Nanobody edits at a helical site on superoxide dismutase

A tyrosine stood out on the helical face of superoxide dismutase chosen for this nanobody, its ring met by both framework and loop residues of the binder. Around it lay histidines, threonines, further tyrosines and several charged side chains. All structures and outcomes here came from computation, and none was measured in an experiment.

Target sequence: MAEKWETKDKLKPKGLDGISDQQIEYHFETHYKGYVNKLNEIWERLPNADRSKANQNYSELRELKLEETFNYDGALLHELYFESLANVKAQVPEFVKKQIEKDFGSYEKWVEDFKATGIAFRGWSLLVFDLNTGKLRNIGADAHNMNGIWNAIVILALDVYEHAYYTDYGAKRAPYLDAFMRNVKWDVVEKRLRQAIKAYEAFKS

Starting nanobody: QVQLQESGGGLVQPGGSLRLSCAASGTIRPLLIMGWYRQAPGKERELVASINSYGSTFYAESVEGRFTISRDNVKNTLYLQMNSLKPEDTAMYYCRDEDYESWGQGTQVTVSS

Modelled complex:
């Protein structure tokens, strides 16, 4: 039986500040569900791909494995993105703020770098916890499955693909980044950070 | 490097119909998510409709019920059937690959009596 990723309809946010329900509907129903469905198709096909014909140029195995990570990370990053969004006007918890201050110098320096990374990259700006060093980092990704740091846990994902904001903002990315920041569910971020630190303690021992 | 070529635009009277096509080349696999955009004179480019390779669709409110997006995954071709056309549908129509964020050259649609 092939492994199957289930779409998580409960993650679809509503009533965001500066990100319309129409934009979310488009993003969730067309893009996110597309990644999940494609991933499941790939997982049905992978067991039967002909390993004897593997090669670096053009082979079914290569294509399936490349598309596996694109659609896996497309599905996963969108779930992390949507789960962290609500119009709840959350305050940044002290636990999160202290870790950001430790690793970036100040919350304001972190926000500046996070948003600048979102301008500089085509796909994502990611706040990650690096299990290799026990530190938070901002990383940029040009695609769902590019530019990641191995053994890092994503705790906040900012989707900067144009599909994330185009129906609201056209090509104007900067105001979308500001809207994203206003909608962050900081309790979700705190939970992820606490889990990441727990994993780090186990990882380093 | 995906290459997109639109066709099927033209001059049509109000209430008429047109079918736009977009051929994709430079890839050996079907594109996952494709869309039609339009830009009217003096306006910003806007999303008209989108479709993924599994048939999930999105339509702008201004065209819902009148336009139908579809695709042929074997030919790697995107279509837009435009019915009950109105003067406000006059625009340059662009095909887009949403994964690589690349654009076609556009095809003009003009609705006038």
């Amino acid at each position: 039986m092939a492994e199957k990723w289930e779409t998580k309809d409960k993650l679809k946010p509503k009533g965001l500040d500066g990100i319309s329900d129409q934009q979310i509907e488009y993003h969730f129903e067309t893009h996110y569900k597309g990644y999940v469905n494609k991933l499941n198709e790939i997982w049905e096909r992978l067991p039967n791909a002909d390993r004897s014909k593997a090669n670096q140029n053009y082979s079914e195995l290569r294509e399936l494995k490349l598309e596996e990570t694109f659609n896996y990370d497309g599905a996963l990053l969108h779930e992390l993105y949507f789960e962290s969004l609500a119009n709840v006007k959350a305050q940044v918890p002290e636990f999160v703020k202290k870790q950001i201050e430790k690793d970036f110098g100040s919350y304001e320096k972190w926000v500046e770098d996070f948003k600048a990374t979102g301008i500089a990259f085509r796909g994502w700006s990611l706040l990650v916890f690096d299990l290799n060093t026990g530190k938070l980092r901002n990383i940029g990704a040009d695609a769902h499955n590019m530019n990641g740091i191995w053994n890092a846990i994503v705790i906040l994902a900012l989707d900067v693909y144009e599909h994330a904001y185009y129906t609201d903002y056209g090509a104007k990315r900067a105001p979308y980044l500001d809207a994203f920041m206003r909608n962050v569910k900081w309790d979700v971020v705190e939970k992820r950070l606490r889990q990441a630190i727990k994993a780090y303690e186990a990882f380093k021992s | 490097q995906v290459q997109l070529q639109e066709s099927g635009g033209g001059l049509v009277q109000p209430g008429g119909s047109l079918r736009l096509s977009c051929a994709a080349s430079g890839t050996i696999r079907p594109l996952l998510i494709m869309g039609w955009y339009r830009q009217a004179p003096g306006k910003e480019r806007e999303l008209v409709a989108s479709i993924n390779s599994y048939g999930s669709t999105f339509y702008a409110e201004s065209v819902e019920g009148r336009f139908t997006i579809s695709r042929d995954n074997v030919k790697n071709t995107l279509y837009l059937q435009m019915n009950s056309l109105k003067p406000e549908d006059t625009a340059m129509y662009y095909c887009r690959d949403e994964d690589y964020e690349s654009w076609g050259q556009g095809t003009q649609v003009t609705v006038s009596s």

Numbering is sequential along each chain and follows no antibody scheme. The tyrosine was target Y26. Every edit was made in the binder, and each variant was built on and compared with the current lead, initially the starting nanobody.

Variant 1. I28→R + R29→H + Y54→S. In CDR1, I28 had rested against target Y58 and E63, and R29 had formed a salt bridge with E67. In CDR2, Y54 had engaged target N37, K38 and E41. Predicted binding was essentially unchanged, and the starting design remained the lead. R28 hydrogen-bonded to the target N57 backbone and H29 to E67, while S54 only grazed N37. The new bonds may have offset the losses, or these positions may have contributed little.

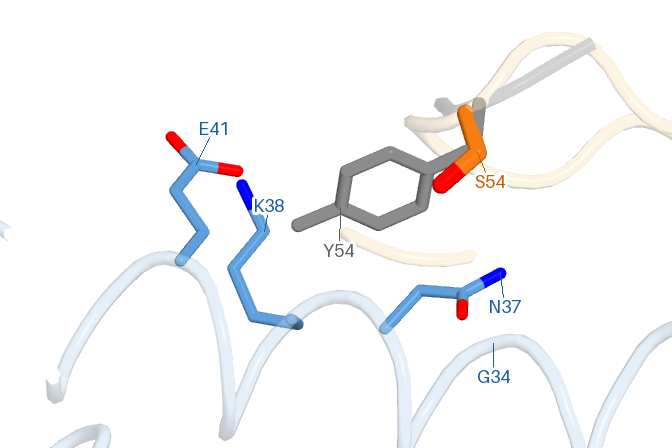
Y54→S near target N37, K38 and E41, with the old side chain gray, the new one orange and target residues blue. Here and below, any dashes link polar atoms that lie close in one sampled model; some don't hold up in repeat predictions, and the text doesn't count them.

Variant 2. S56→N + Y100→F. S56 in CDR2 had hydrogen-bonded to the target E29 backbone, and Y100 in CDR3 had no lasting contact. Predicted binding improved, making this the current lead. N56 brushed target E29, T30, K33 and N37, and F100 still had no stable partner. Elsewhere, binder Y37 gained a hydrogen bond to target Y26, and binder F58 reached E25. The benefit may therefore have been indirect.

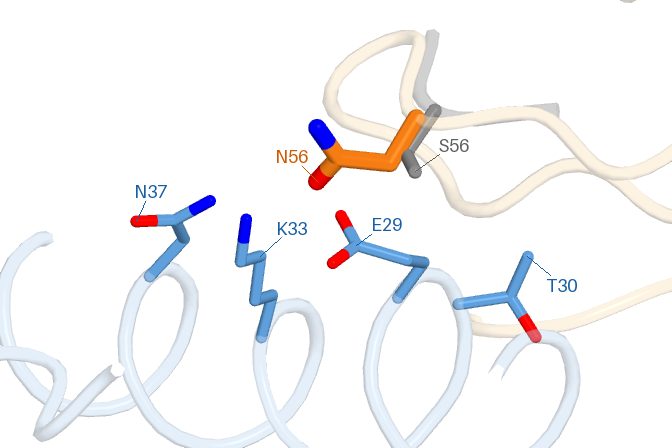
S56→N beside target E29, T30, K33 and N37.

Variant 3. I33→V + F58→V + R96→I. I33 had lain against target T30, H31 and Y35, and F58 against Q22, E25 and Y26. R96 had made a salt bridge with target E162. The variant was predicted to bind better and took over as lead. V33 kept T30 and H31, V58 kept E25 and Y26, and I96 had no persistent contact. Binder F100 now met target Y26 and binder N52 settled against T30, although I28, L32 and Y37 each gave up an interaction. Smaller side chains perhaps let the binder seat differently around the tyrosine, outweighing the lost salt bridge.

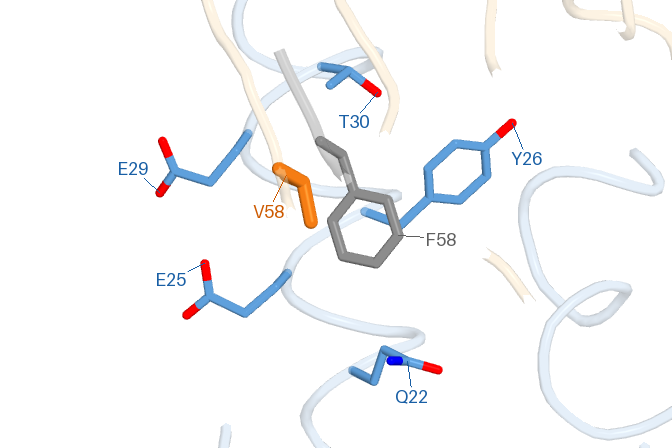
F58→V with target Q22, E25, Y26, E29 and T30.

Variant 4. L32→I + Y54→R + N56→R. L32 had covered target G34 and Y35, Y54 had contacted N37, K38 and E41, and N56 had leaned on K33. Predicted binding fell sharply, so the edits were dropped. No reliable complex emerged. Arginines beside target K33 and K38 may have been repelled, though the altered branching at position 32 could also have been responsible.

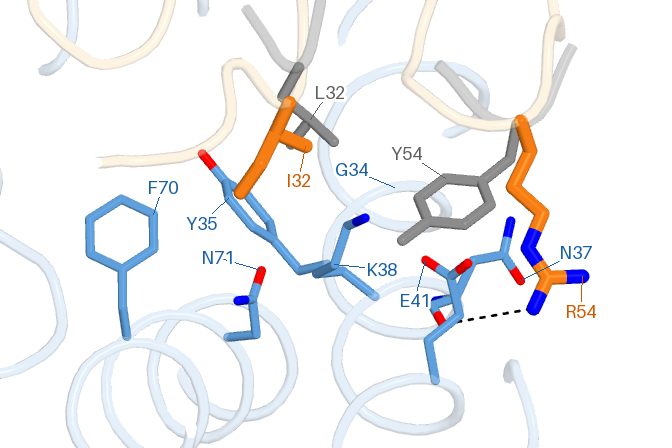
Y54→R + L32→I near target G34, Y35, N37, K38 and E41.

Variant 5. S50→A + E101→Q. S50 in CDR2 had sat against target Y26, and E101 in CDR3 had formed a salt bridge with target R122. Predicted binding was greatly improved, and this became the current lead. A50 stayed on Y26, Q101 lightly touched target E162, and binder R29 lost its salt bridge with E67. A methyl group plausibly suited the ring better than a hydroxyl that needed a partner, and glutamine removed a negative charge near E162. The two contributions could not be separated.

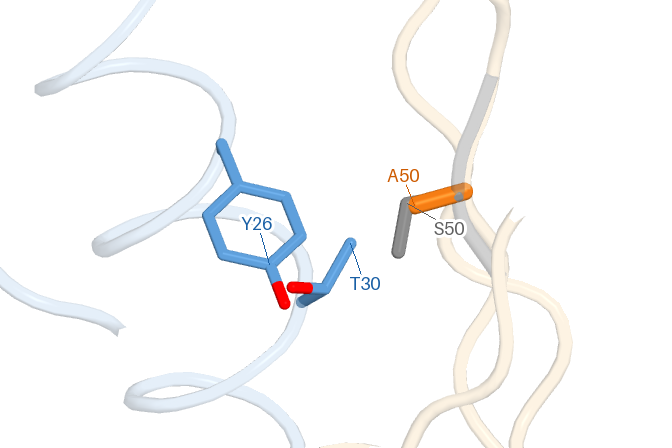
S50→A next to target Y26 and T30.

Variant 6. N56→Q + E98→D. N56 had touched target K33 and hydrogen-bonded to N37, while E98 had only skimmed Y26, H31 and H163. This pair reduced predicted binding and was not kept. Q56 preserved both interactions, and D98 made a backbone hydrogen bond with target H31. The contacts did not explain the decline.

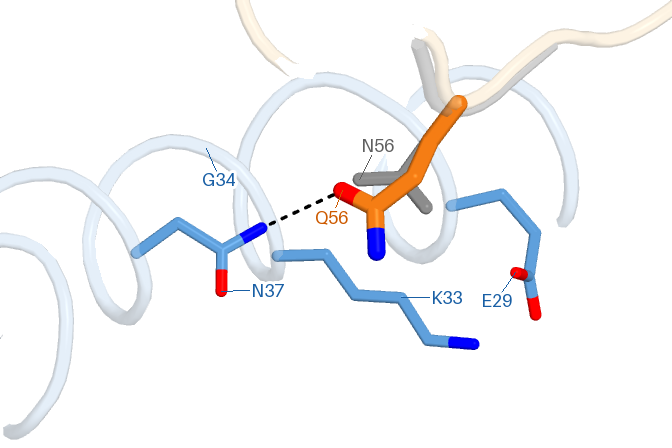
N56→Q among target E29, K33, G34 and N37.

Variant 7. A50→Y + I96→M. A50 had rested on target Y26, which I96 had just brushed. The variant was predicted to bind much worse, and the lead stood. Its placement on the target was uncertain. A likely cause was crowding, since a whole aromatic ring had to fit where a methyl group had met Y26.

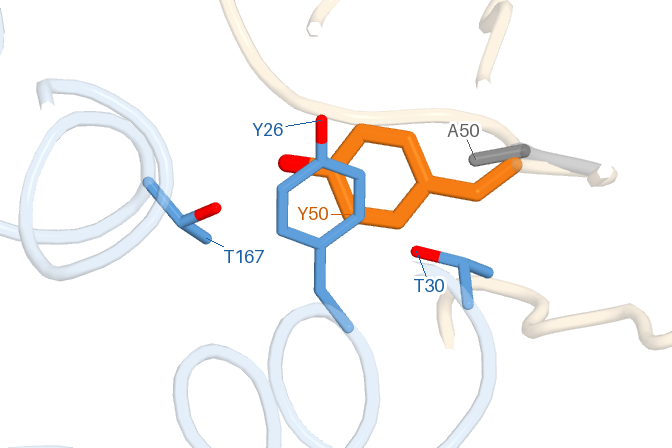
A50→Y laid onto the lead's pose, with target Y26, T30 and T167.

Variant 8. N52→Y + V58→L. N52 in CDR2 had lain against target T30 and hydrogen-bonded to its backbone. V58 had spanned target E25, Y26, E29 and T30. A large reduction in predicted binding followed, and neither edit was retained. The model found no dependable binding mode. Both edits added bulk against the same helix, and tyrosine probably could not reproduce the short amide's backbone bond.

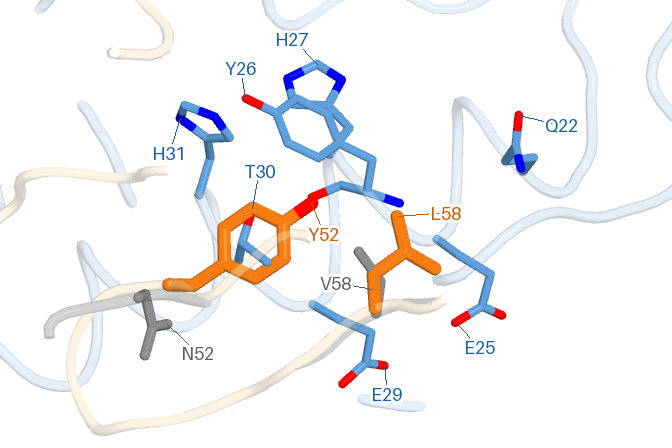
N52→Y + V58→L laid onto the lead's pose, with target E25, Y26, E29 and T30.

Variant 9. A50→S + N56→S restored the starting serines where A50 had met target Y26 and N56 had engaged K33 and N37. Predicted binding was strongly reduced, leaving the lead in place. S50 still touched Y26, S56 returned to the target E29 backbone, and binder R29 regained its salt bridge with E67. Because Q101 and F100 were still present, the result suggested that A50, N56 or both mattered in their own right.

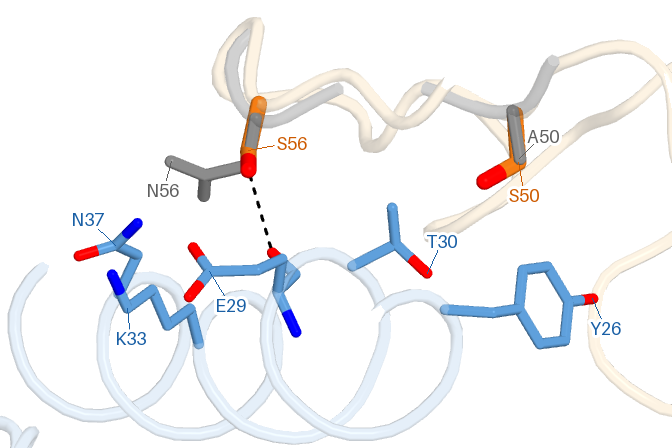
N56→S + A50→S with target Y26, E29, T30, K33 and N37.

Variant 10. R29→S + Y54→H + D99→S. R29 had formed a salt bridge with target E63, Y54 had lain along N37 and K38 with hydrogen bonds to K38 and E41, and D99 had grazed E162. The variant was predicted to bind worse and was set aside. S29 lost regular contact, H54 kept only N37, and S99 still grazed E162. The lost polar interactions were a plausible cost, although variant 1 had tolerated replacing both R29 and Y54 in a different setting.

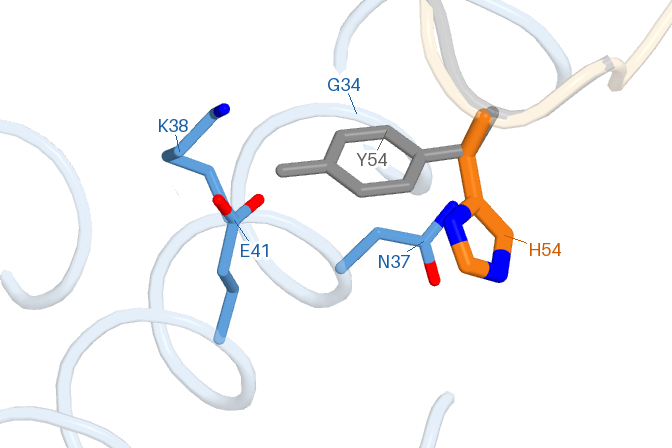
Y54→H facing target G34, N37, K38 and E41.

Variant 11. I96→L + D99→G. These CDR3 residues had made only glancing contact, I96 with target Y26 and D99 with E162. Predicted binding dropped steeply, and the lead was kept. The complex could not be modelled with confidence. Such faint contacts hardly accounted for this, but a flexible glycine or a differently branched side chain may have unsettled the loop carrying F100.

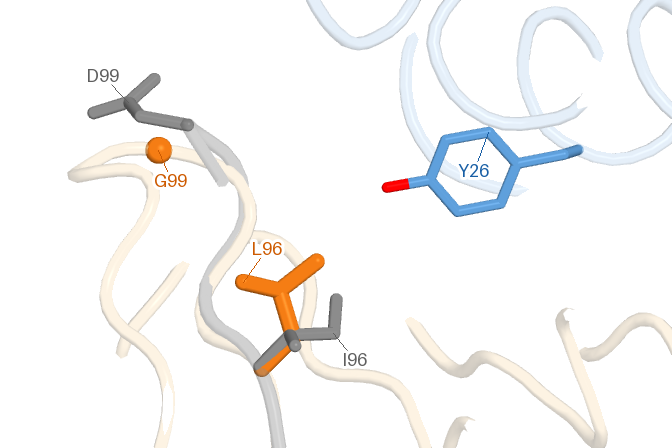
D99→G + I96→L laid onto the lead's pose, near target Y26.

Variant 12. V33→N + A50→T. V33 had fitted against target Y26, T30 and H31, with A50 also on Y26. The result was far weaker predicted binding, so both edits were discarded. N33 kept T30 and H31 but left Y26, T50 stayed on the ring, and the salt bridge from binder R29 to target E67 reappeared. Polar groups probably sat poorly where small hydrocarbon side chains had covered the tyrosine.

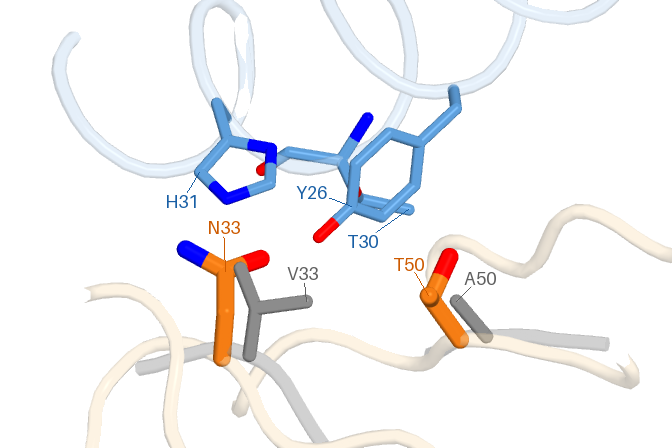
V33→N + A50→T against target Y26, T30 and H31.

Variant 13. E98→Y + F100→P. E98 had been in light contact with target Y26, H31 and H163, while F100 had nestled among Y26, E162, H163 and Y166. This combination was predicted to bind far worse and went no further. No credible docked arrangement was found. Proline removed a ring from an aromatic patch and constrained the backbone, and tyrosine at 98 may have crowded the same area.

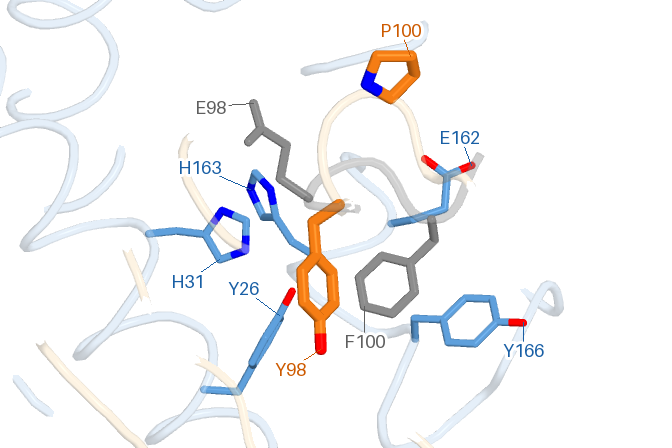
F100→P + E98→Y laid onto the lead's pose, with target Y26, H31, E162, H163 and Y166.

Variant 14. R29→L + N52→L + F100→W. R29 had paired with target E63, N52 had bonded to the T30 backbone, and F100 had occupied the patch between Y26 and Y166. Predicted binding was much reduced, and the lead did not change. The binder's position was unresolved. The leucines could not supply the polar interactions, and tryptophan may have been too large, but no single cause was isolated.

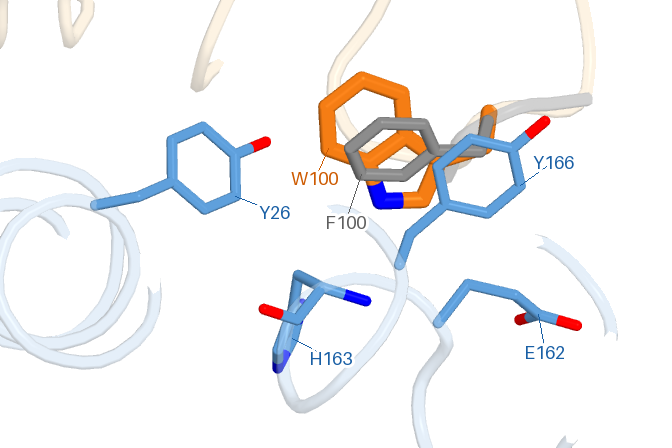
F100→W laid onto the lead's pose, among target Y26, E162, H163 and Y166.

Variant 15. V33→I + T57→I + E98→D. V33 had contacted target Y26, T30 and H31, T57 had brushed E29, and E98 had skimmed Y26, H31 and H163. The edits lowered predicted binding substantially and were not carried forward. I33 held T30 and H31 but not Y26, I57 had no consistent partner, and D98 again made a backbone hydrogen bond with H31. Binder R29 once more paired with target E67, hinting at a shift toward the starting arrangement. D98, shared with variant 6, was also a suspect.

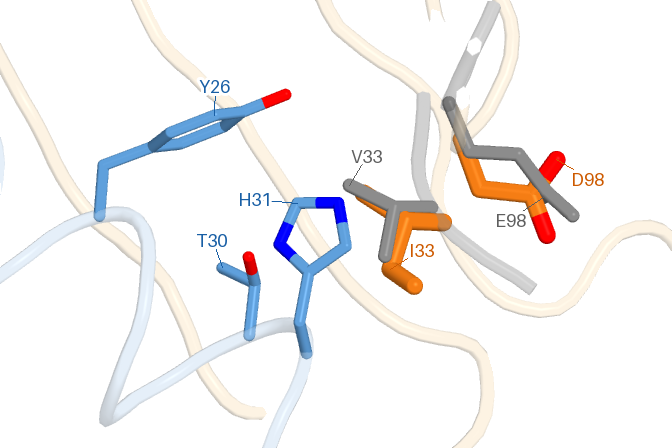
V33→I + E98→D beside target Y26, T30 and H31.

Variant 16. V33→N + N52→Q. Both original residues had touched target T30, with V33 also reaching Y26 and H31 and N52 bonding to the backbone. Predicted binding was greatly reduced, and the current lead held. The model gave no trustworthy placement. Glutamine kept the amide but may have carried it too far for that bond, while N33 repeated an edit from the unfavorable variant 12.

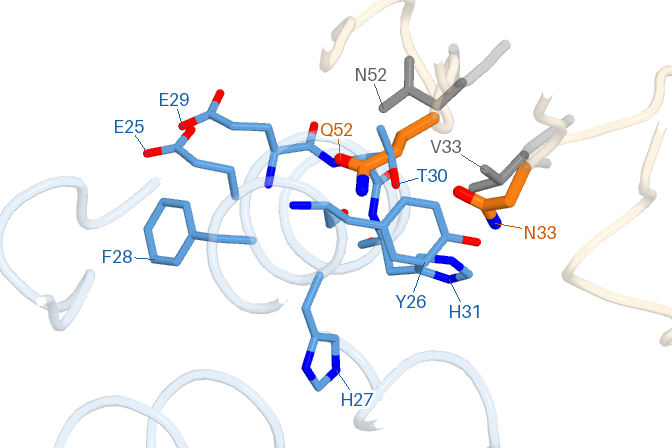
N52→Q + V33→N laid onto the lead's pose, with target Y26, E29, T30 and H31.

Variant 17. N52→L + Y54→E. N52 had been hydrogen-bonded to the target T30 backbone, and Y54 to K38 and E41. The variant was predicted to bind much worse and was dropped. It had no well-defined bound position. Leucine could not make the side-chain hydrogen bond, and any attraction of glutamate to target K38 may have been countered by nearby E41.

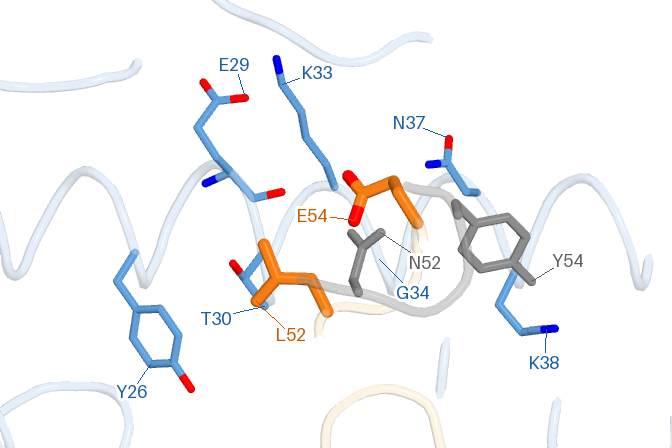
Y54→E + N52→L with target T30, K33, G34, N37 and K38.

Variant 18. N52→D + N56→W + Q101→Y. N52 had gripped target T30, N56 had engaged K33 and N37, and Q101 had lightly touched E162. Predicted binding suffered a large loss, and the lead was retained. The bound arrangement was again uncertain. Aspartate matched asparagine's size but would not normally donate a hydrogen bond to a backbone carbonyl, and the two new aromatic residues could have added clashes.

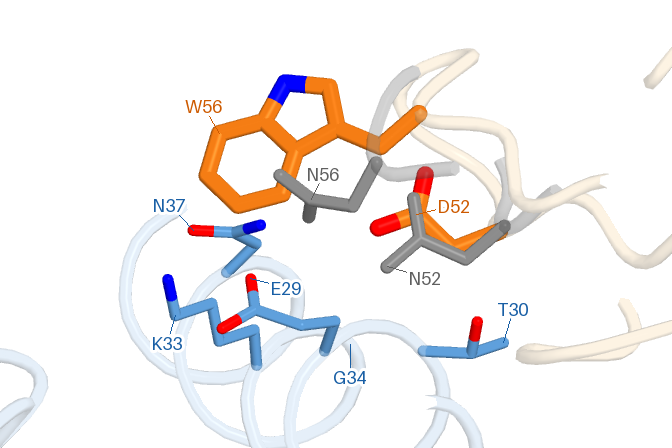
N56→W + N52→D near target E29, T30, K33 and N37.

The best design overall was variant 5, which carried I33→V + S50→A + S56→N + F58→V + R96→I + Y100→F + E101→Q. It was predicted to bind far better than the starting nanobody, and its interface was modelled with confidence.

Final nanobody: QVQLQESGGGLVQPGGSLRLSCAASGTIRPLLVMGWYRQAPGKERELVAAINSYGNTVYAESVEGRFTISRDNVKNTLYLQMNSLKPEDTAMYYCIDEDFQSWGQGTQVTVSS

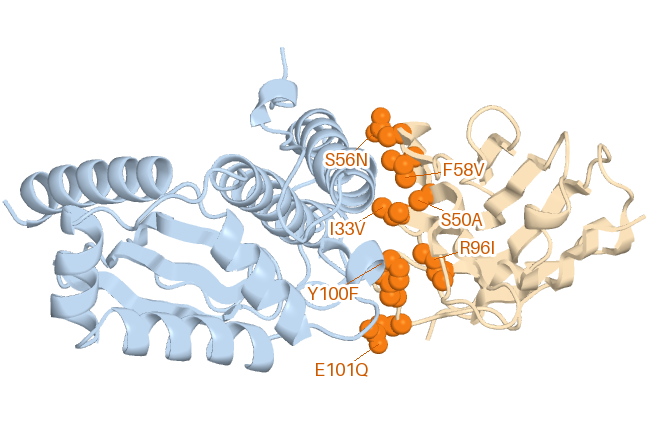
The whole final complex, with the target pale blue, the binder pale orange and side chains that differ from the start as orange spheres.

The predictions favored a close, mostly nonpolar fit around target Y26 and T30, though edits always came in groups and individual preferences remained inferences. Small side chains suited this core, with valine at binder positions 33 and 58 and alanine at 50. Phenylalanine at 100 filled the patch formed by target Y26, E162, H163 and Y166. Binder framework residues Y37, L47 and W103, never varied, extended the interface over target Y166 and T167.

Along the neighboring helix surface, the predictions favored short, neutral amides, with binder N52 bonding to the target T30 backbone and N56 to N37. Every variant that replaced N52 was predicted to bind far worse. At the rim, binder L32 covered target G34 and Y35, Y54 reached K38 and E41, and R29 paired with E63, although the last two appeared more replaceable.

The changes to avoid were added bulk or polarity at binder positions 33 and 50, large residues at 52 and 56, and further edits to the CDR3 stretch from 96 to 100, even where contact was faint. Salt bridges were a poor guide, since those to target E162, R122 and E67 were all lost as predicted binding improved.